The nanobody covered a surface of a Bacillaceae LytTr DNA-binding domain-containing protein where an exposed strand lay beside the last helix and the C-terminal tail. This surface offered hydrophobic side chains, accessible backbone groups and a partly charged rim. All structures and binding outcomes described here came from prediction, and none from experiment.

Target sequence: MPVPYEEVMFLEAHNRKTWVQSERGTGTHKFTLSEVEFHLPEEMFLRCHRSYIINVNYIVEIQPDSHSTFLLVMKDGTKIPVSQTYASQFRRILSF

Starting nanobody: EVQLVESGGGLVQPGGSLRLSCAASGVTSRFAFMGWFRQAPGKGREFVATHLRLSSGARTNYADSVKGRFTISRDNAGNSVYLQMNSLRAEDTAVYYCLFFTFSPEDPDGFDNYWGQGTQVTVSS

Co-folded model of the target and the binder:
Amino acid sequence: MPVPYEEVMFLEAHNRKTWVQSERGTGTHKFTLSEVEFHLPEEMFLRCHRSYIINVNYIVEIQPDSHSTFLLVMKDGTKIPVSQTYASQFRRILSF
Amino acid sequence: EVQLVESGGGLVQPGGSLRLSCAASGVTSRFAFMGWFRQAPGKGREFVATHLRLSSGARTNYADSVKGRFTISRDNAGNSVYLQMNSLRAEDTAVYYCLFFTFSPEDPDGFDNYWGQGTQVTVSS
């Protein structure tokens, strides 16, 4: 059964695969993060790192990191870095 | 400077209700994130309920153990966050902490992260 966008917590690129972490469990996607990004709803999903796309609906905490960046704590407890390259767009949507 | 003051904790019987409040004092910044966390003795601090302010609208999240029983809300006219706790159970016994997070408006790389002192919630017959 396909996983609705609303249930996807984040996507991760590692081991040459695109992993999809959802409330229903872990799956894979055949496309790279860069390819998948064009197909995801922009109001729901944001690229925060070269290895991560997150669903903003599943952010449960924001923690400062050691330098001008921060960590997103997802509902499953996973801590996902927001790299410097991607930080400005997150600040804009959070600091409006 | 900015100080968070928690209130509303106490002793309640199973099935009872409590309402926690957390108010910020000092110069008001827009808080991107307001949330409640709890810590039982001998255990780690865990997420309970959070309110994330985004340009596209607010997002609320609840730990699975409290969903349907707890409701987070905030006073948009002030810098207060609330946790309505209904149908309380013994496993809800913990110190409850509020957390406020924002980006510094004067420093594009700066963060402000504020924790309350904690308020004890005890659910016991």

Residues are numbered sequentially along each chain, without an antibody numbering scheme. At the start, the binder's CDR1 and framework met the target strand at Val60 and Glu61. CDR2 stretched from target Asn57 to Phe96, while CDR3 lay over target Pro64, Phe70 and Arg91. Each step mutated the running best, initially this starting nanobody.

## Step 1: Positions 30, 53 and 109

The binder received Arg30 to Leu, Arg53 to Trp and Asp109 to Asn. Arg53 had rested on target Phe96, while Arg30 and Asp109 had only grazed target Phe96 and Arg91, respectively. The predicted effect was negative. Trp53 still met Phe96 and the other two remained peripheral, so the contacts did not explain the decline.

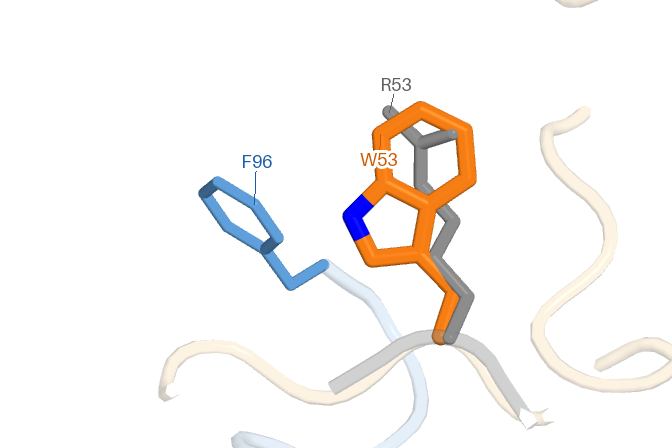
Arg53 to Trp beside target Phe96, with the old side chain gray, the new one orange and the target blue. Each close-up shows one of several predicted models, with close polar atoms joined by dashes; only those that persist from model to model count as bonds in the text.

## Step 2: Position 54

Leu54 to Tyr changed a CDR2 residue nestled among target Val56, Ile93 and Leu94. The modelled interaction got weaker. Tyrosine gained a hydrogen bond to target Asn57 but lost Leu94, suggesting that this aliphatic patch suited a branched side chain better than a long, polar-tipped ring.

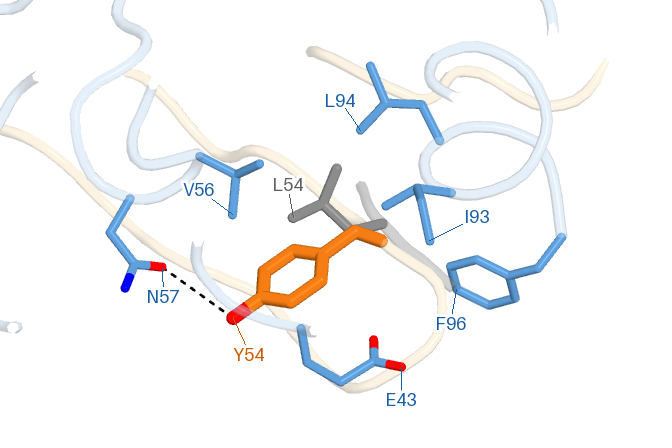
Leu54 to Tyr among target Val56, Asn57, Ile93 and Leu94.

## Step 3: Position 103

In CDR3, Phe103 to Tyr added a hydroxyl to a ring that had touched target Phe70, Arg91 and Leu94. The predicted effect was about neutral, and the mutation was not kept. Tyrosine retained Arg91 but exchanged the other partners for target Phe96, apparently an even trade.

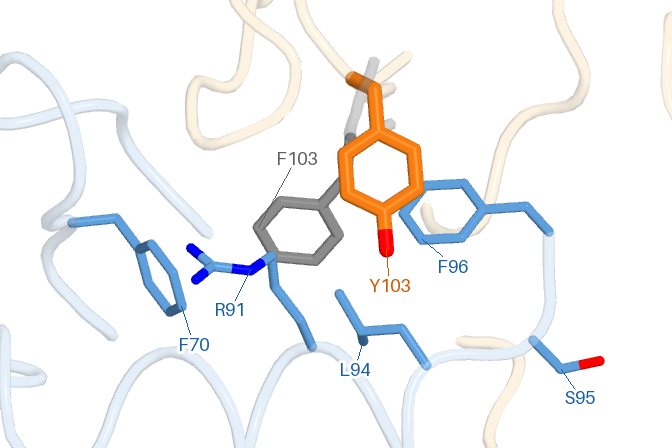
Phe103 to Tyr near target Phe70, Arg91, Leu94 and Phe96.

## Step 4: Position 101

Phe101 to Tyr altered the CDR3 ring lying against target Ile62 and Pro64. By the model, this variant was less likely to bind. Tyrosine hydrogen-bonded to the Ile62 backbone and touched target Glu61, but left Pro64, while binder Leu99 lost Glu61. The new bond probably did not repay the disturbed packing.

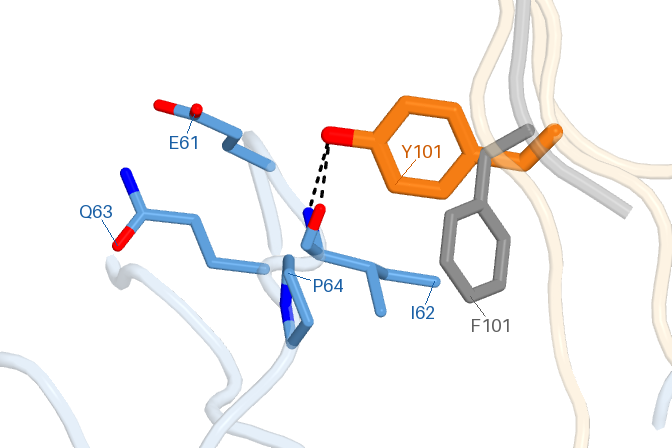
Phe101 to Tyr along target Glu61, Ile62, Gln63 and Pro64.

## Step 5: Position 103

Phe103 to Leu removed the binder's ring from its place against target Phe70, Arg91 and Leu94. The modelled interaction got stronger, and this variant became the running best. Leucine instead touched target Phe96, against which binder Arg30 and Ala32 also settled, although binder Ser55 lost it. The smaller side chain may have let the target's tail fit better between CDR1 and CDR3.

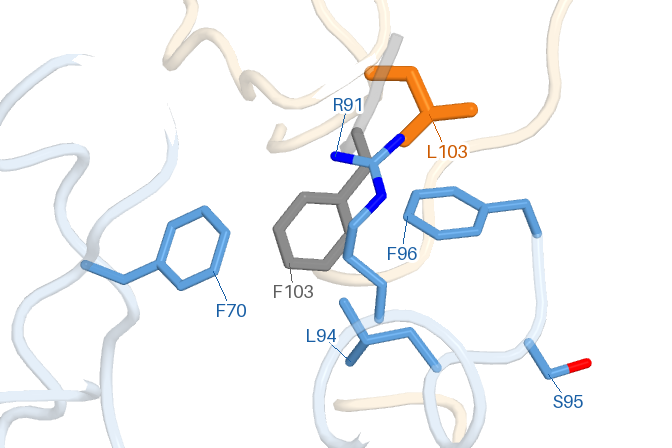
Phe103 to Leu near target Phe70, Arg91, Leu94 and Phe96.

## Step 6: Positions 33, 53 and 111

This step combined Phe33 to His, Arg53 to Gln and Phe111 to Asp. In the running best, Phe33 covered target Val60 and Glu61, Arg53 paired backbones with target Ser95, and Phe111 lay among target Phe70, Arg91, Leu94 and Phe96. The predicted effect was strongly negative, and the binder could not be placed reliably. Making two hydrophobic contacts polar at once was a plausible cause, though no mutation could be singled out.

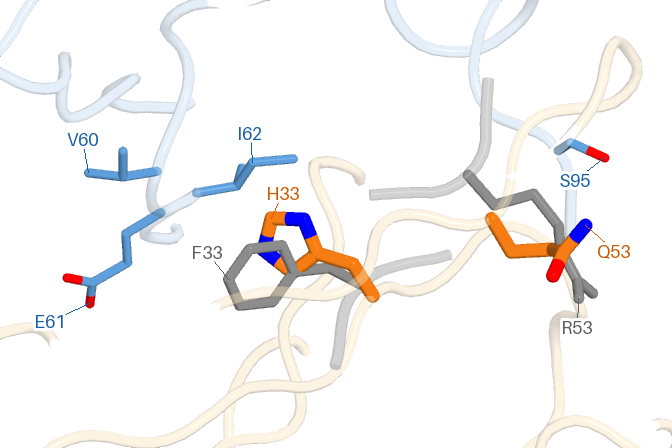
Phe33 to His and Arg53 to Gln, laid onto the earlier pose, with target Val60, Glu61, Ile62 and Ser95.

## Step 7: Positions 59, 103 and 109

Next came Arg59 to Ser, Leu103 to Tyr and Asp109 to His. Arg59 had hydrogen-bonded to target Asn57 and the Glu43 backbone, Leu103 had touched target Phe96, and Asp109 had bonded through its backbone to target Arg91. The modelled interaction got much weaker. Serine kept Asn57 but lost Glu43, Tyr103 met Arg91 and Phe96, and His109 lay against target His67. Losing arginine's reach may have mattered, as may restoring a ring at position 103.

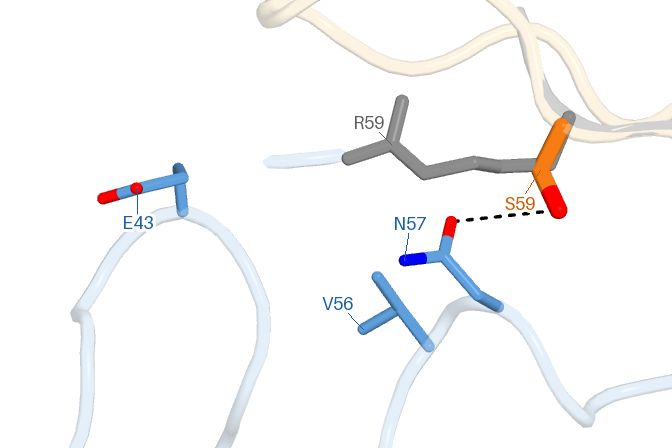
Arg59 to Ser beside target Glu43, Val56 and Asn57.

## Step 8: Positions 50, 59 and 111

The mutations were Thr50 to Asn, Arg59 to Lys and Phe111 to Leu. Thr50 had touched target Val60, Arg59 had linked target Glu43 and Asn57, and Phe111 had spanned target Phe70, Arg91, Leu94 and Phe96. The model rated this variant far less likely to bind. Asn50 bonded to the target backbone at Ile59 and Val60, but Leu111 retained only Phe70, and Lys59 merely touched target Val56. Lysine's charge did not preserve arginine's hydrogen bonds, one possible source of the decline.

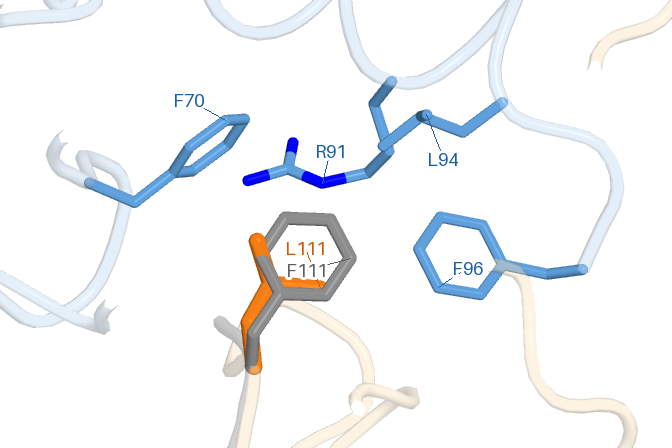
Phe111 to Leu among target Phe70, Arg91, Leu94 and Phe96.

## Step 9: Position 52

Leu52 to Pro replaced a CDR2 side chain resting on target Ile59. The predicted effect was sharply negative, with no dependable model of the complex. Proline restricts the backbone and lacks an amide hydrogen, so it may have distorted the loop as well as shortening its reach.

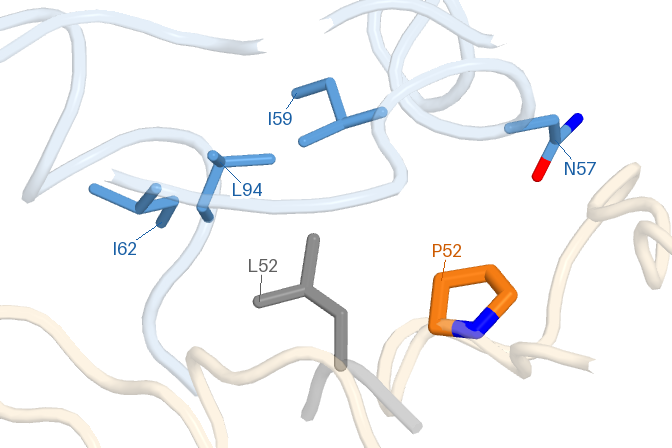
Leu52 to Pro near target Asn57, Ile59, Ile62 and Leu94.

## Step 10: Positions 55, 103 and 111

Ser55 to Lys accompanied Leu103 to Gln and Phe111 to Ser. Ser55 had paired backbones with target Ile93, Leu103 had met target Phe96, and Phe111 had contacted target Phe70, Arg91, Leu94 and Phe96. The predicted effect was positive, and all three mutations entered the running best.

Lys55 kept the backbone pairing, bonded to the backbone of target Arg92, and lay along Arg92, Leu94 and Ser95. Gln103 still touched Phe96. Ser111 had no stable partner, but binder Phe101 now reached Phe70 and Phe96, perhaps standing in for the missing ring. The gain could not be assigned to one mutation, and it came despite a lost salt bridge between binder Asp64 and target Lys75.

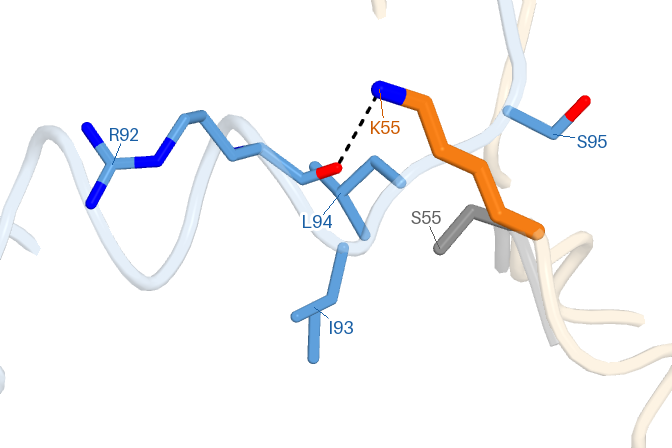
Ser55 to Lys along target Arg92, Ile93, Leu94 and Ser95.

## Step 11: Position 55

Lys55 to Arg changed the binder residue running alongside target Arg92 through Ser95. The modelled interaction was essentially unchanged, so lysine stayed. Arginine preserved the hydrogen bonds to the target backbone at Arg92 and Ile93, probably making the two long, positive residues interchangeable here.

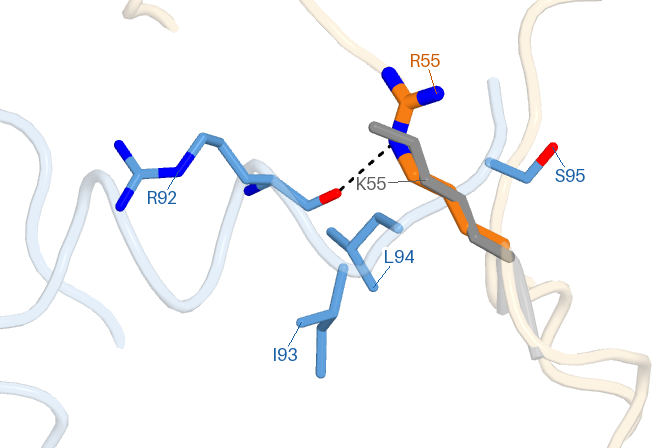
Lys55 to Arg beside target Arg92, Ile93, Leu94 and Ser95.

## Step 12: Positions 30, 53 and 59

Three binder arginines changed: Arg30 to Asn, Arg53 to Lys and Arg59 to Glu. On the target, they had respectively brushed Phe96, bonded to Ser95, and bridged Glu43 and Asn57. The variant was much less likely to bind, by the model. Asn30 rested on Phe96 and Lys53 kept the backbone pairing with Ser95, but Glu59 lost arginine's hydrogen bonds. An acid near target Glu43 was a likely liability, although it was not tested alone.

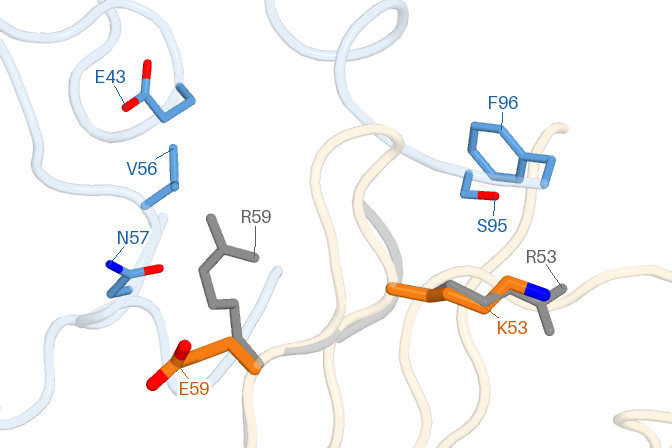
Arg53 to Lys and Arg59 to Glu with target Glu43, Asn57, Ser95 and Phe96.

## Step 13: Position 52

Leu52 to Val shortened the binder side chain that met target Ile59. The modelled interaction got weaker. Valine only skimmed target Ile59 and Leu94, suggesting that this position needed leucine's length as well as its hydrophobicity.

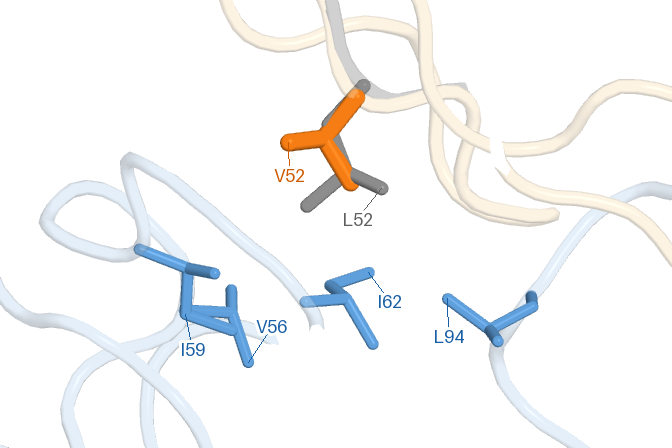
Leu52 to Val near target Val56, Ile59, Ile62 and Leu94.

## Step 14: Position 55

Lys55 to Ile removed the charge from a binder residue bonded to the backbone of target Arg92 and Ile93. The predicted effect was roughly neutral, and lysine was retained. Isoleucine lost the Arg92 bond but kept the Ile93 pairing and touched target Ser95. Backbone pairing and side-chain packing therefore seemed more important here than charge.

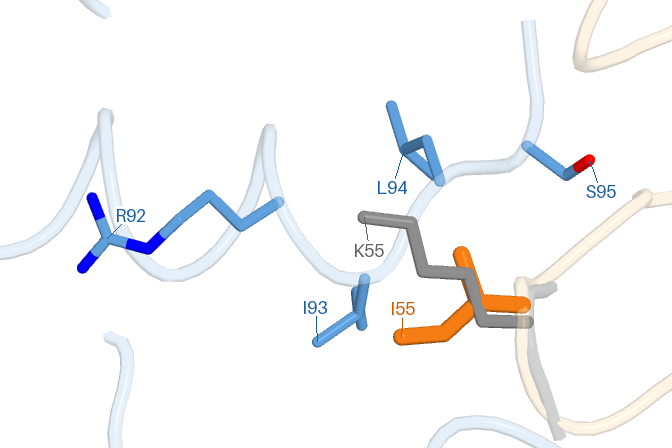
Lys55 to Ile along target Arg92, Ile93, Leu94 and Ser95.

## Step 15: Positions 30, 55 and 59

Arg30 to Tyr was combined with Lys55 to Trp and Arg59 to Ser. Arg30 had grazed target Phe96, Lys55 had followed target Arg92 through Ser95, and Arg59 had held target Glu43 and Asn57. By the model, binding became far less likely. No trustworthy arrangement emerged, so tryptophan's bulk and the loss of Arg59 remained only possible explanations.

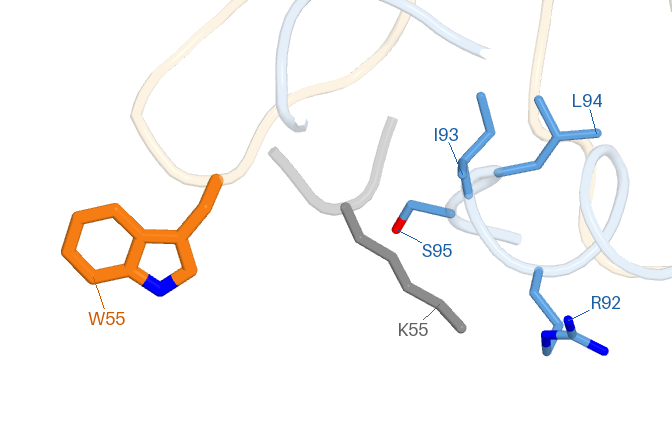
Lys55 to Trp, laid onto the earlier pose, with target Arg92, Ile93, Leu94 and Ser95.

## Step 16: Position 33

Phe33 to Leu replaced the CDR1 ring over target Val60 and Glu61. The modelled interaction got stronger, making this the running best. Leucine contacted target Glu61 and Ile62, while binder Thr50 gained a hydrogen bond to the Val60 backbone and binder Ser111 gained one to target Arg91. Although bonds to the target backbone at Ile59 and Ser95 were lost, the smaller hydrophobic residue probably fitted the strand better.

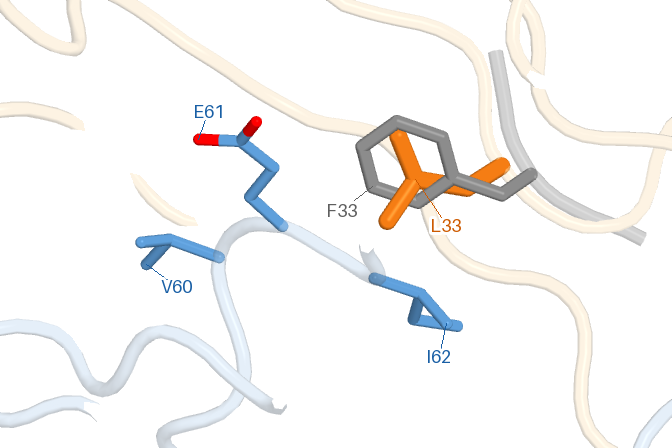
Phe33 to Leu against target Val60, Glu61 and Ile62.

## Step 17: Positions 59, 103 and 111

The binder received Arg59 to Tyr, Gln103 to Ile and Ser111 to Thr. Arg59 had bonded to target Glu43 and Asn57, Gln103 had touched target Phe96, and Ser111 had bonded to target Arg91. The predicted effect was negative. Tyr59 lay on target Val56 and Asn57, Ile103 shifted to target Arg91 and Leu94, and Thr111 met target Phe70. Hydrogen bonds disappeared at binder positions 53, 55, 59 and 111, and the new packing apparently did not compensate.

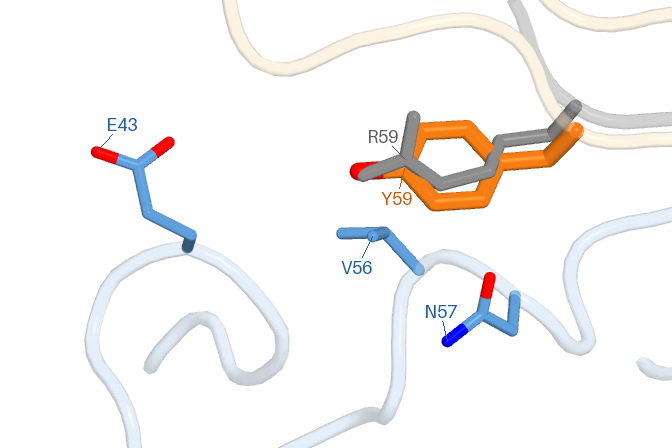
Arg59 to Tyr beside target Glu43, Val56 and Asn57.

## The resulting design

The overall best came from step 16 and was, by the model, far more likely to bind than the start. Its net mutations were Phe33 to Leu, Ser55 to Lys, Phe103 to Gln and Phe111 to Ser.

Final nanobody: EVQLVESGGGLVQPGGSLRLSCAASGVTSRFALMGWFRQAPGKGREFVATHLRLKSGARTNYADSVKGRFTISRDNAGNSVYLQMNSLRAEDTAVYYCLFFTQSPEDPDGSDNYWGQGTQVTVSS

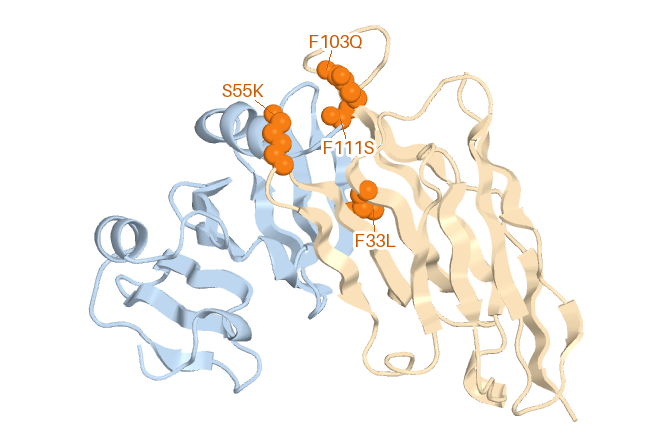
The final complex, with the target pale blue, the binder pale orange and side chains that differ from the start as orange spheres.

The predictions favored hydrophobic side chains of the right size: leucine at binder position 33 against target Glu61 and Ile62, at 52 against target Ile59, and at 54 against target Val56, Ile93 and Leu94. Binder Phe101 linked the target's strand to its tail, while Phe37 and Phe47, never varied, supplied framework contacts to the strand. Positions 103 and 111 did not need aromatic rings, and accepted glutamine and serine alongside Lys55.

Around this core, the favored designs paired the backbones of binder residues 53 and 55 with target Ser95 and Ile93, with lysine, arginine or isoleucine serving about equally at 55. They also kept binder Arg59 reaching target Glu43 and Asn57. Every variant lacking it fared worse, though each carried other mutations too. The predictions argued against valine or proline at 52 and against tyrosine at 54 or 101, where an added hydrogen bond came at the expense of hydrophobic fit.